Interviewer: The target is a PIN domain-containing protein from Methanosarcinales: MLLVVDANILFSAIIARSKTCDLMFSERLQLIAPEFLFIELEEHKDEIIAKSSLSEDDFDEFVNLLKERIDIIPGQEFERFLTEYFALAMRFDAAIWSNDKRLKKQSLIKVFSTSDLILSLSLI

The starting minibinder is: SPFGFSADLTQAELRRIFDDFKRRERARSPDGMVSLEAARAFFRALAEWGEENPEQYRRIFGQ

Structure prediction before any mutation:
């Protein structure tokens, strides 16, 4: 299953180390993300460290693991981050992994919540 | 907009425009995929249409 990862999914994996983190390393998922996602991650580093109880070194090491796991697609940062996620999904025929319920109202691109993925993968 | 987004755009019309765009771009692409540049242009134009038509955009995207 090929998924475009949004920023909140990535932040949740680092902060909570929950089922989101387990799903992120599942062999059954192929993950892609725009390059600007990791720029935003670095911009919020101090907040994430504070919320996660990670040391700075542990944060940097974990981010490097995520960069090896996620296929990062080069490109310029755009103010309209939604345009980047949808453009990647269109190009690669991918779904979007997001917990934003508003994205499920449109029918152009399939959107999986974390709960949707847990249910989907438990049936296989 | 070069994509034909009308002020009264419906979900069904948007789906047809989206599918037609993907088909045309794939047909003229060497790798059989929509280029990132073309995909970005489509969604940028759709976002600009949404700024001009906020109630219709909300009906489709829930914002």
């Amino acid at each position: 299953m090929l998924l475009v990862v949004d920023a909140n999914i990535l932040f949740s994996a680092i902060i909570a180390r929950s089922k989101t983190c387990d799903l992120m390393f599942s062999e059954r998922l192929q993950l892609i993300a725009p390059e600007f996602l990791f720029i935003e991650l670095e911009e919020h580093k101090d907040e994430i460290i504070a919320k996660s109880s990670l040391s700075e070194d542990d944060f940097d090491e974990f981010v490097n693991l995520l960069k090896e796991r996620i296929d990062i697609i080069p490109g310029q940062e755009f103010e309209r981050f939604l345009t980047e996620y949808f453009a990647l999904a269109m190009r690669f025929d991918a779904a979007i992994w997001s917990n934003d319920k508003r994205l499920k109202k449109q029918s152009l691109i399939k959107v999986f919540s974390t709960s949707d993925l847990i249910l989907s993968l438990s049936l296989i | 907009s070069p994509f034909g987004f009308s002020a009264d755009l419906t979900q069904a019309e948007l789906r047809r425009i989206f599918d037609d765009f993907k088909r045309r771009e794939r047909a003229r692409s060497p790798d059989g995929m929509v280029s990132l540049e073309a995909a970005r242009a489509f969604f940028r134009a759709l976002a600009e249409w949404g700024e001009e038509n906020p109630e219709q955009y909300r009906r489709i995207f829930g914002q």

Designer: All structures and binding outcomes here are computed predictions, not measurements.

Interviewer: Is binding preserved, improved or reduced following L14E and F18I in the binder?

Designer: Preserved, by prediction. In the first helix, Glu14 touches the target's Leu108 as leucine does. The smaller Ile18 keeps the target's Met90 and Leu108 but misses Ile109. The binder's Ala47 gains contact with the target's Arg80, while Lys22 loses its salt bridge to the target's Asp93. Gains and losses may cancel, and the starting design remains the baseline.

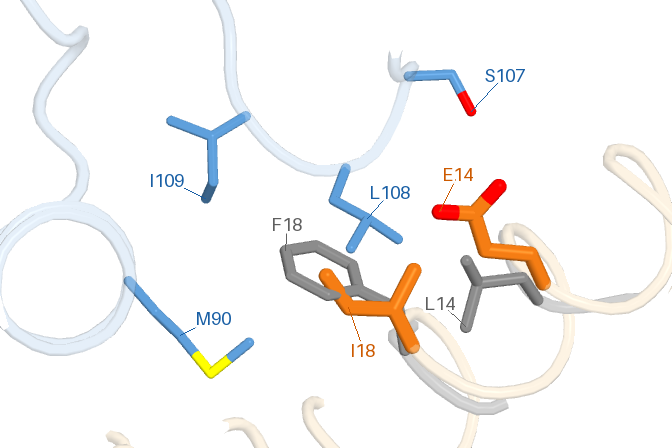
F18I and L14E near the target's Met90, Leu108 and Ile109, with old side chains gray, new ones orange and target residues blue. Throughout, dashed lines are the polar contacts of just the one model drawn; the discussion ignores those that don't recur across predictions.

Interviewer: Does the M33R variant bind more tightly than the baseline?

Designer: No, it is predicted to bind about as tightly. Met33, in a binder loop, lies against the target's Arg91 and Phe92. Arginine retains only Phe92, perhaps avoiding the other positive charge. We keep methionine.

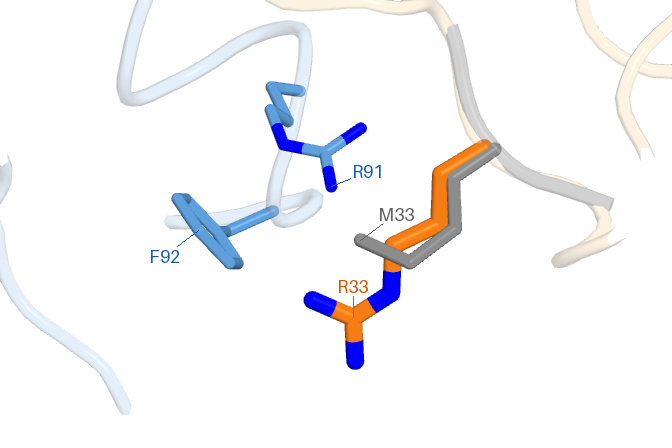
M33R beside the target's Arg91 and Phe92.

Interviewer: If a variant with L14F and V34P were built, would it beat the baseline?

Designer: Most likely, yes, so it becomes the baseline. Phe14 takes over the contact with the target's Leu108, and Pro34 preserves valine's packing on the target's Met90 and backbone hydrogen bond to Arg91. The binder's Arg15 gains a hydrogen bond to the target's Ser107, though Lys22 loses its salt bridge. Phenylalanine offers more nonpolar surface and proline may stiffen the loop, but neither can be credited alone.

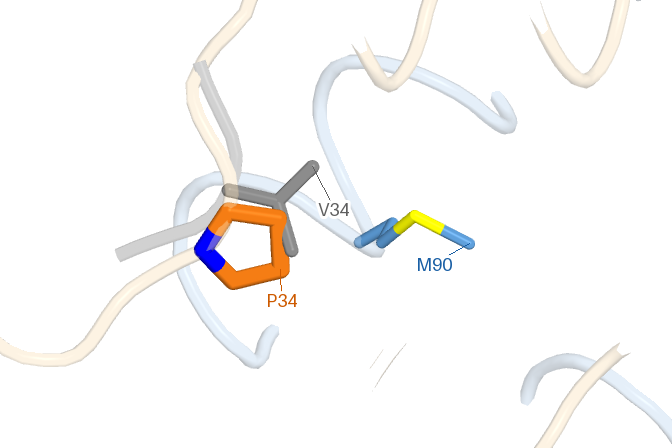
V34P next to the target's Met90.

Interviewer: What does P34Y do to binding?

Designer: It weakens predicted binding. Tyrosine keeps proline's contacts and adds packing on the target's Arg91. However, the binder's Asp31 loses its salt bridge to that arginine, and its Phe18 leaves the target's Met90. The bulky ring may unsettle its neighbors, so proline stays.

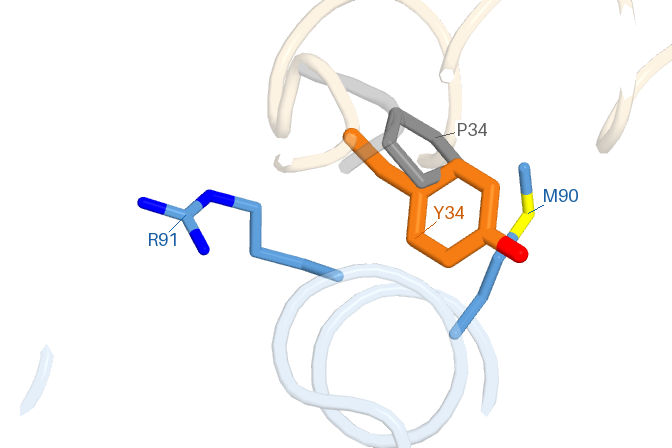
P34Y with the target's Met90 and Arg91.

Interviewer: How does binding fare with D31L and F43M?

Designer: It is greatly reduced in the model. Leucine in the loop cannot form aspartate's salt bridge and only grazes the target's Arg91. In the second helix, Met43 reaches the same target residues as phenylalanine, Thr83, Phe86, Ala87 and Met90, but without a rigid ring. Either change could be responsible.

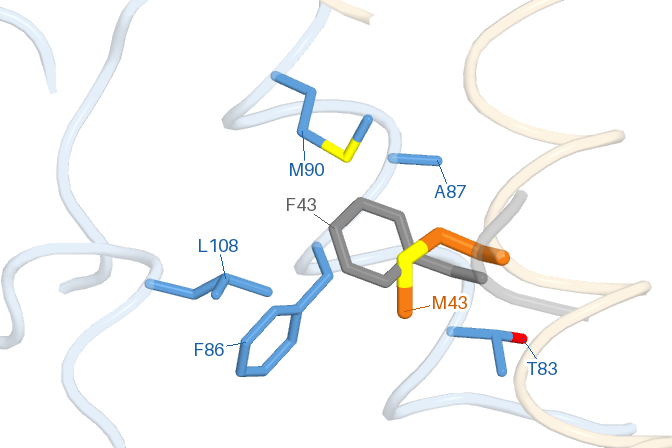
F43M facing the target's Thr83, Phe86, Ala87 and Met90.

Interviewer: Do F18L and F42P give tighter binding?

Designer: No, the prediction is far weaker, with no reliable binding arrangement. In the baseline, the binder's Phe18 covers the target's Met90 and Leu108, while Phe42 hardly reaches Met90. Proline inside the second helix could break its backbone hydrogen bonding, though the smaller Leu18 may also contribute.

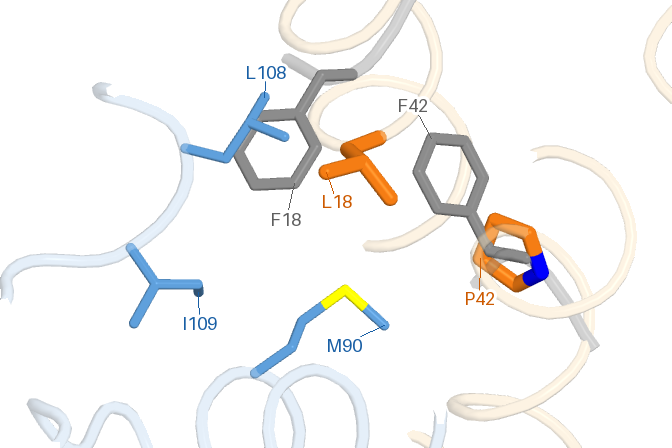
F18L and F42P near the target's Met90, Leu108 and Ile109.

Interviewer: Would a variant with L36E and E51Y outperform the baseline?

Designer: Probably not; it would fall far short, and its position on the target is uncertain. Both sites are on the binder's second helix, where Leu36 nestles against the target's Ala87, Leu88 and Arg91, and Glu51 pairs with the target's Arg80. The replacements put a charge on a largely nonpolar patch and remove one from a salt bridge, both plausibly costly.

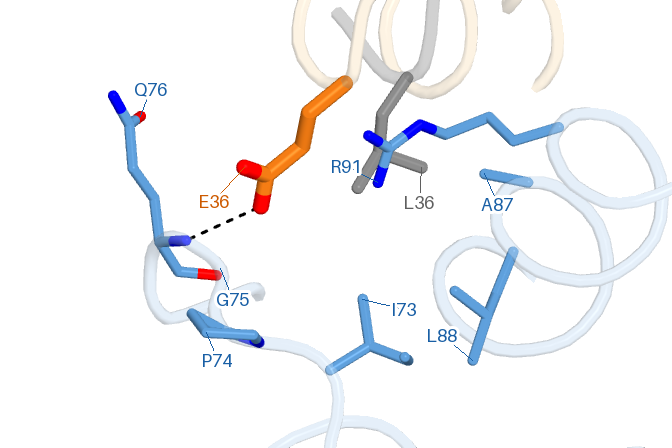
L36E near the target's Ala87, Leu88 and Arg91.

Interviewer: What does E51H do on its own?

Designer: It sharply weakens predicted binding, leaving no dependable model of the complex. Histidine is mostly neutral and cannot replace glutamate's attraction to the target's Arg80. With nothing else changed, this suggests the negative charge matters.

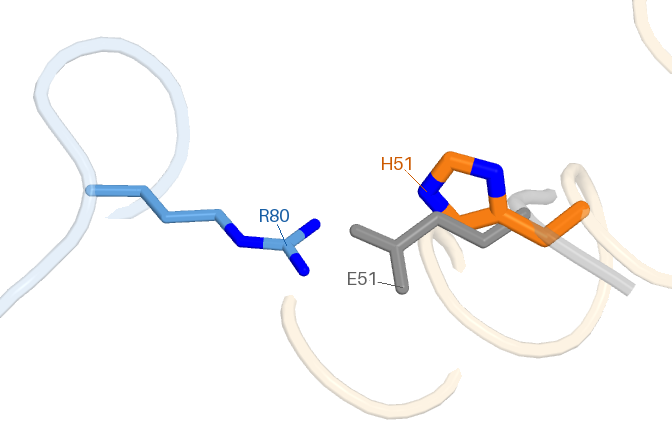
E51H opposite the target's Arg80.

Interviewer: Is binding improved, preserved or reduced by F42M and F43S?

Designer: Much reduced, the prediction says. The binder's Met42 now packs against the target's Met90, and Ser43 forms a hydrogen bond to the backbone of the target's Thr83. But serine gives up the ring's contacts with the target's Phe86 and Met90. I suspect a small polar group cannot make up for that nonpolar coverage.

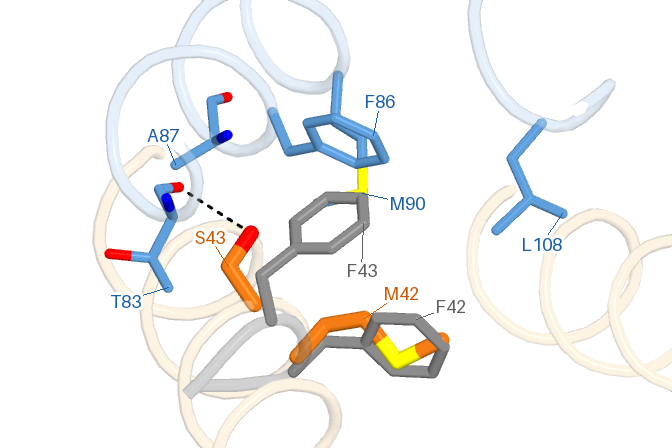
F43S and F42M by the target's Thr83, Phe86, Ala87 and Met90.

Interviewer: Does combining F18N with M33R tighten binding?

Designer: No, it is expected to loosen it. The polar Asn18 keeps the target's Leu108 but loses Met90. Arg33 touches the target's Asp93, without methionine's contacts to Arg91 and Phe92. Since M33R is neutral in the starting design, losing the ring at 18 is the likelier cause.

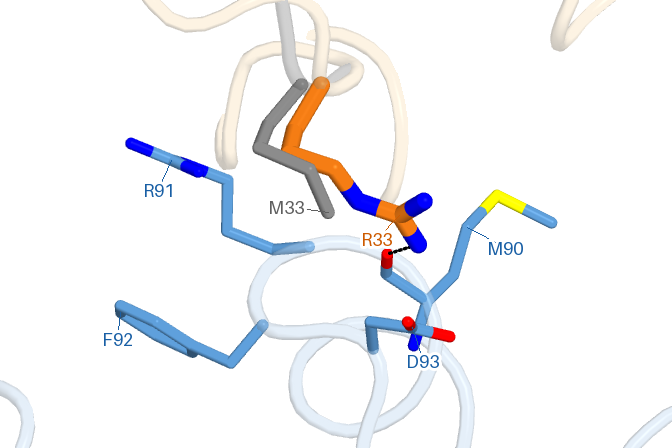
M33R among the target's Arg91, Phe92 and Asp93.

Interviewer: If built, would L36P beat the baseline?

Designer: Probably not; it would be far behind, and the model cannot place it with confidence. Proline lacks leucine's reach toward the target's Ala87, Leu88 and Arg91, and might also distort the binder's second helix.

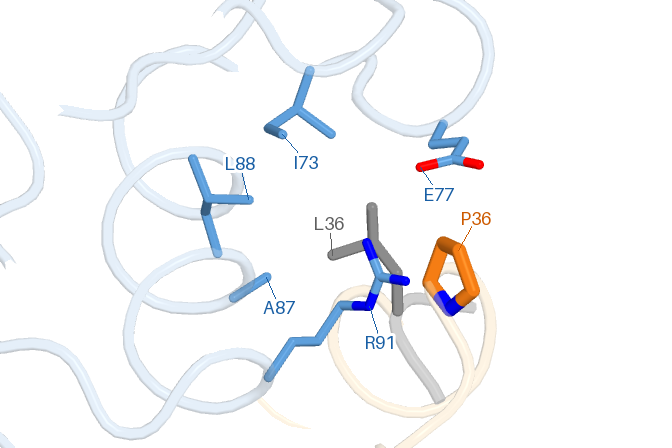
L36P beside the target's Ala87, Leu88 and Arg91.

Interviewer: What is the effect of F43W?

Designer: Nothing notable; predicted binding holds steady. Tryptophan retains the target's Thr83, Phe86, Ala87 and Met90, and extends to Leu108 and Ile109. There seems to be room for a larger aromatic ring, but the added contacts bring no clear benefit, so phenylalanine stays.

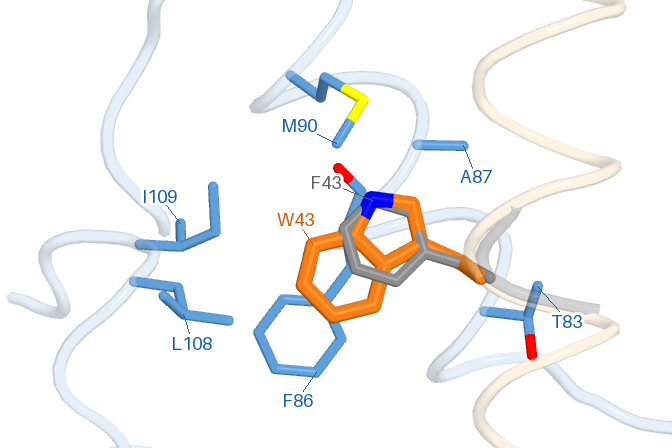
F43W with the target's Phe86, Met90, Leu108 and Ile109.

Interviewer: Where does F61M leave binding?

Designer: Improved, as modelled. In the binder's third helix, phenylalanine rests on the target's Gln106 and Leu108. Methionine keeps both, reaches the target's Phe86 and adds a backbone-to-backbone hydrogen bond with Gln106. Its flexible chain may let the helix settle more snugly. This is the new baseline.

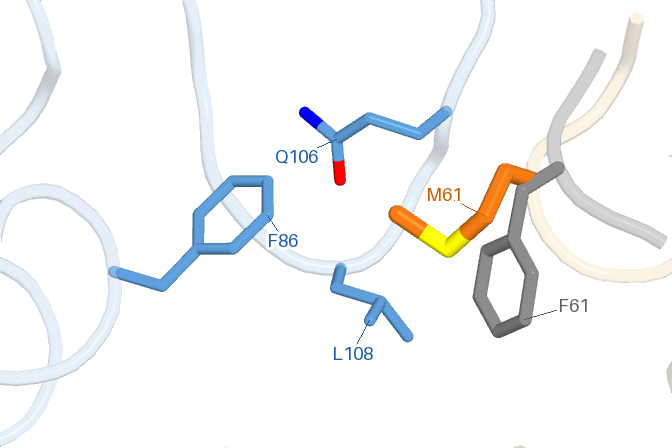
F61M near the target's Phe86, Gln106 and Leu108.

Interviewer: Does a variant with F14L and L36A bind more tightly than that?

Designer: No, far less tightly in the prediction. Leu14 still meets the target's Leu108, but Ala36 loses the target's Ala87 and Leu88, keeping only Arg91. The binder's Lys22 and Arg26 gain salt bridges to the target's Asp93, while Asp31 loses its own to Arg91. Alanine's short reach is a plausible cause, though reverting position 14 may contribute.

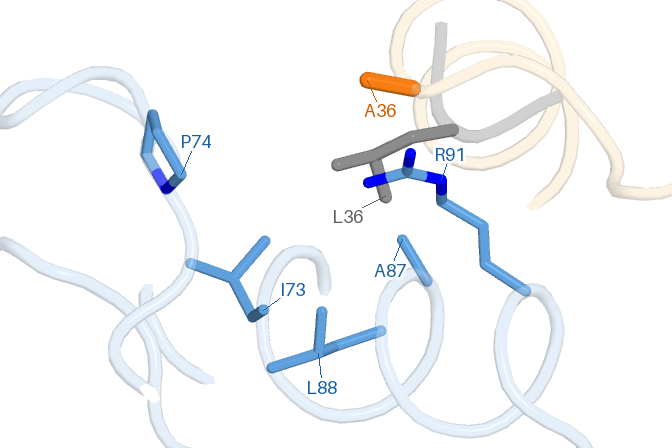
L36A facing the target's Ala87, Leu88 and Arg91.

Interviewer: Would A39M with E51H come out ahead?

Designer: Probably not; it would trail badly, with no trustworthy bound structure. The binder's Ala39 sits close against the target's Ala87 and Met90, where methionine might be crowded. But E51H, which removes the partner of the target's Arg80, is already very costly alone, so this says little about position 39.

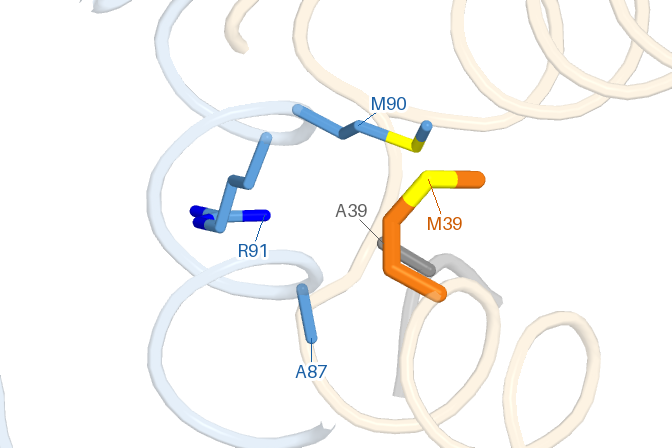
A39M beside the target's Ala87 and Met90.

Interviewer: What do M33Y and E51Y do to binding?

Designer: They weaken it greatly in the model, which finds no convincing fit. In this baseline the binder's Met33 touches the target's Arg91 and Asp93, and how tyrosine suits that spot is unclear. Losing the glutamate opposite the target's Arg80 could be explanation enough.

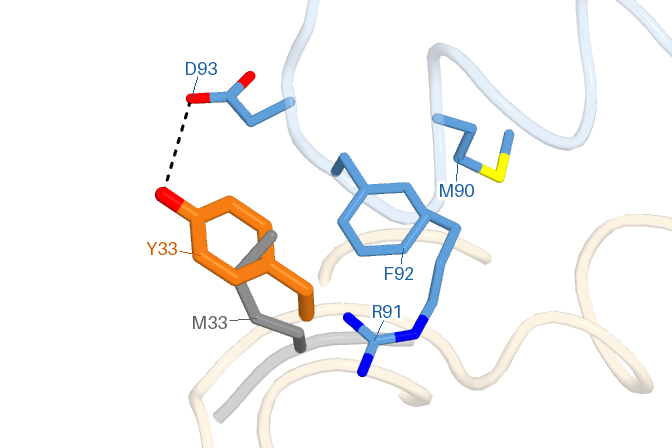
M33Y near the target's Arg91, Phe92 and Asp93.

Interviewer: Is binding preserved, improved or reduced after F43V and Y57F?

Designer: Heavily reduced by prediction, and the binding geometry is uncertain. Valine is probably too short to span the target's Thr83, Phe86, Ala87 and Met90 as phenylalanine does. The binder's Tyr57, in the third helix, has no steady target contact, though removing its hydroxyl could affect the fold.

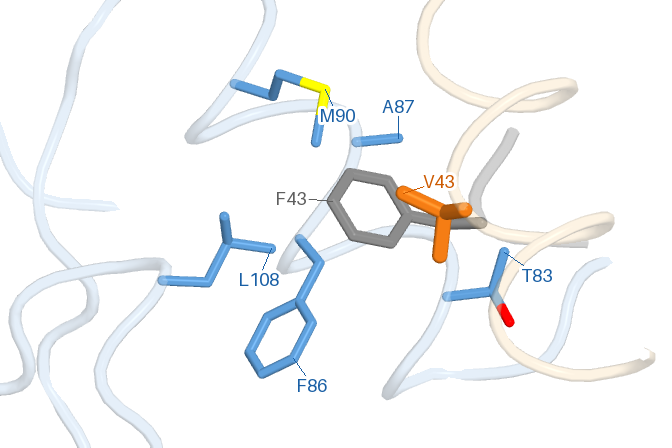
F43V opposite the target's Thr83, Phe86, Ala87 and Met90.

Interviewer: Do S1Q and E55A make a tighter binder?

Designer: Yes, it is predicted to bind more tightly, and both join the baseline. Position 1 is at the binder's tip and 55 in its third helix. Neither touches the target consistently before or after, so contacts do not explain the gain. Alanine may steady the helix, but that is a guess.

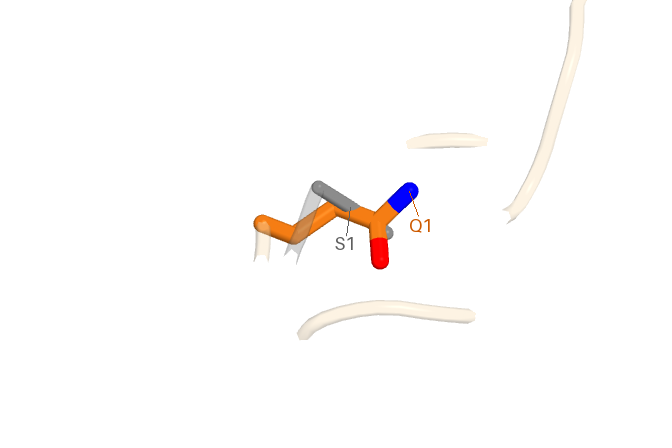
S1Q, with no target residue close enough to be drawn.

Interviewer: Would a variant with F18S and M33F beat the baseline?

Designer: Probably not; it would fall a long way short. Ser18 loses the target's Met90 and scarcely reaches Leu108, while Phe33 keeps the target's Asp93 but loses Arg91. The binder's Met61 also leaves Leu108, which Phe43 now touches. As with asparagine, a small polar residue at 18 seems ill suited, though the replacements are not separated.

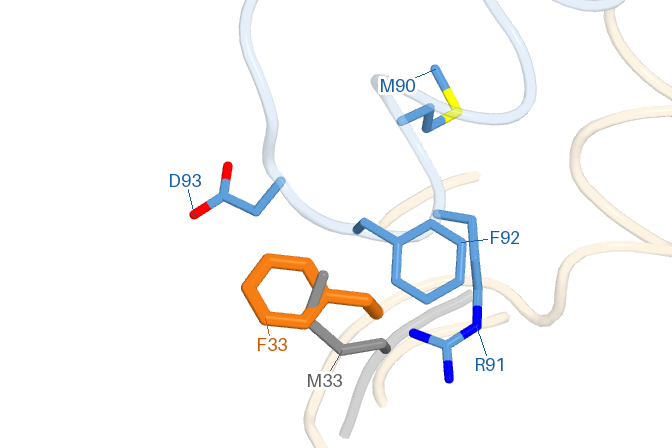
M33F by the target's Arg91, Phe92 and Asp93.

Interviewer: Which design is best overall?

Designer: The one carrying S1Q, L14F, V34P, E55A and F61M. It is predicted to bind far better than the start, with a confidently modelled interface. Its sequence is: QPFGFSADLTQAEFRRIFDDFKRRERARSPDGMPSLEAARAFFRALAEWGEENPAQYRRIMGQ

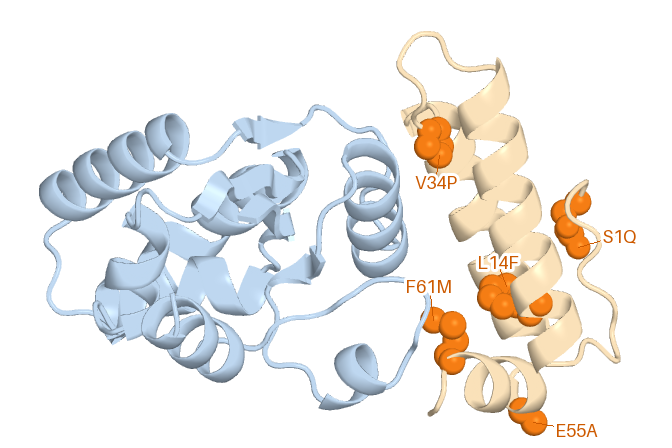
The final complex, with the target pale blue, the binder pale orange and side chains that differ from the start as orange spheres.

Interviewer: What does this target want from a binder?

Designer: The predictions favor nonpolar coverage of the target's Phe86, Ala87, Leu88, Met90 and Leu108. On the binder, that means an aromatic ring at 43, leucine at 36, a sizeable hydrophobic residue at 18 and flexible methionine at 61. Phe14 and Pro34 help as a pair, and Phe21 and Ala39 also lie against the target's Met90.

Around that patch, they favor complementary charges, most clearly the binder's Glu51 opposite the target's Arg80. The final model also pairs the binder's Asp31, Arg40 and Arg44 with the target's Arg91, Glu84 and Glu77, respectively.

They argue against removing the acid at 51, a bulky ring at 34 and proline in the second helix. Small or polar residues at 18, 36 and 43 also look risky, although that evidence comes from paired replacements.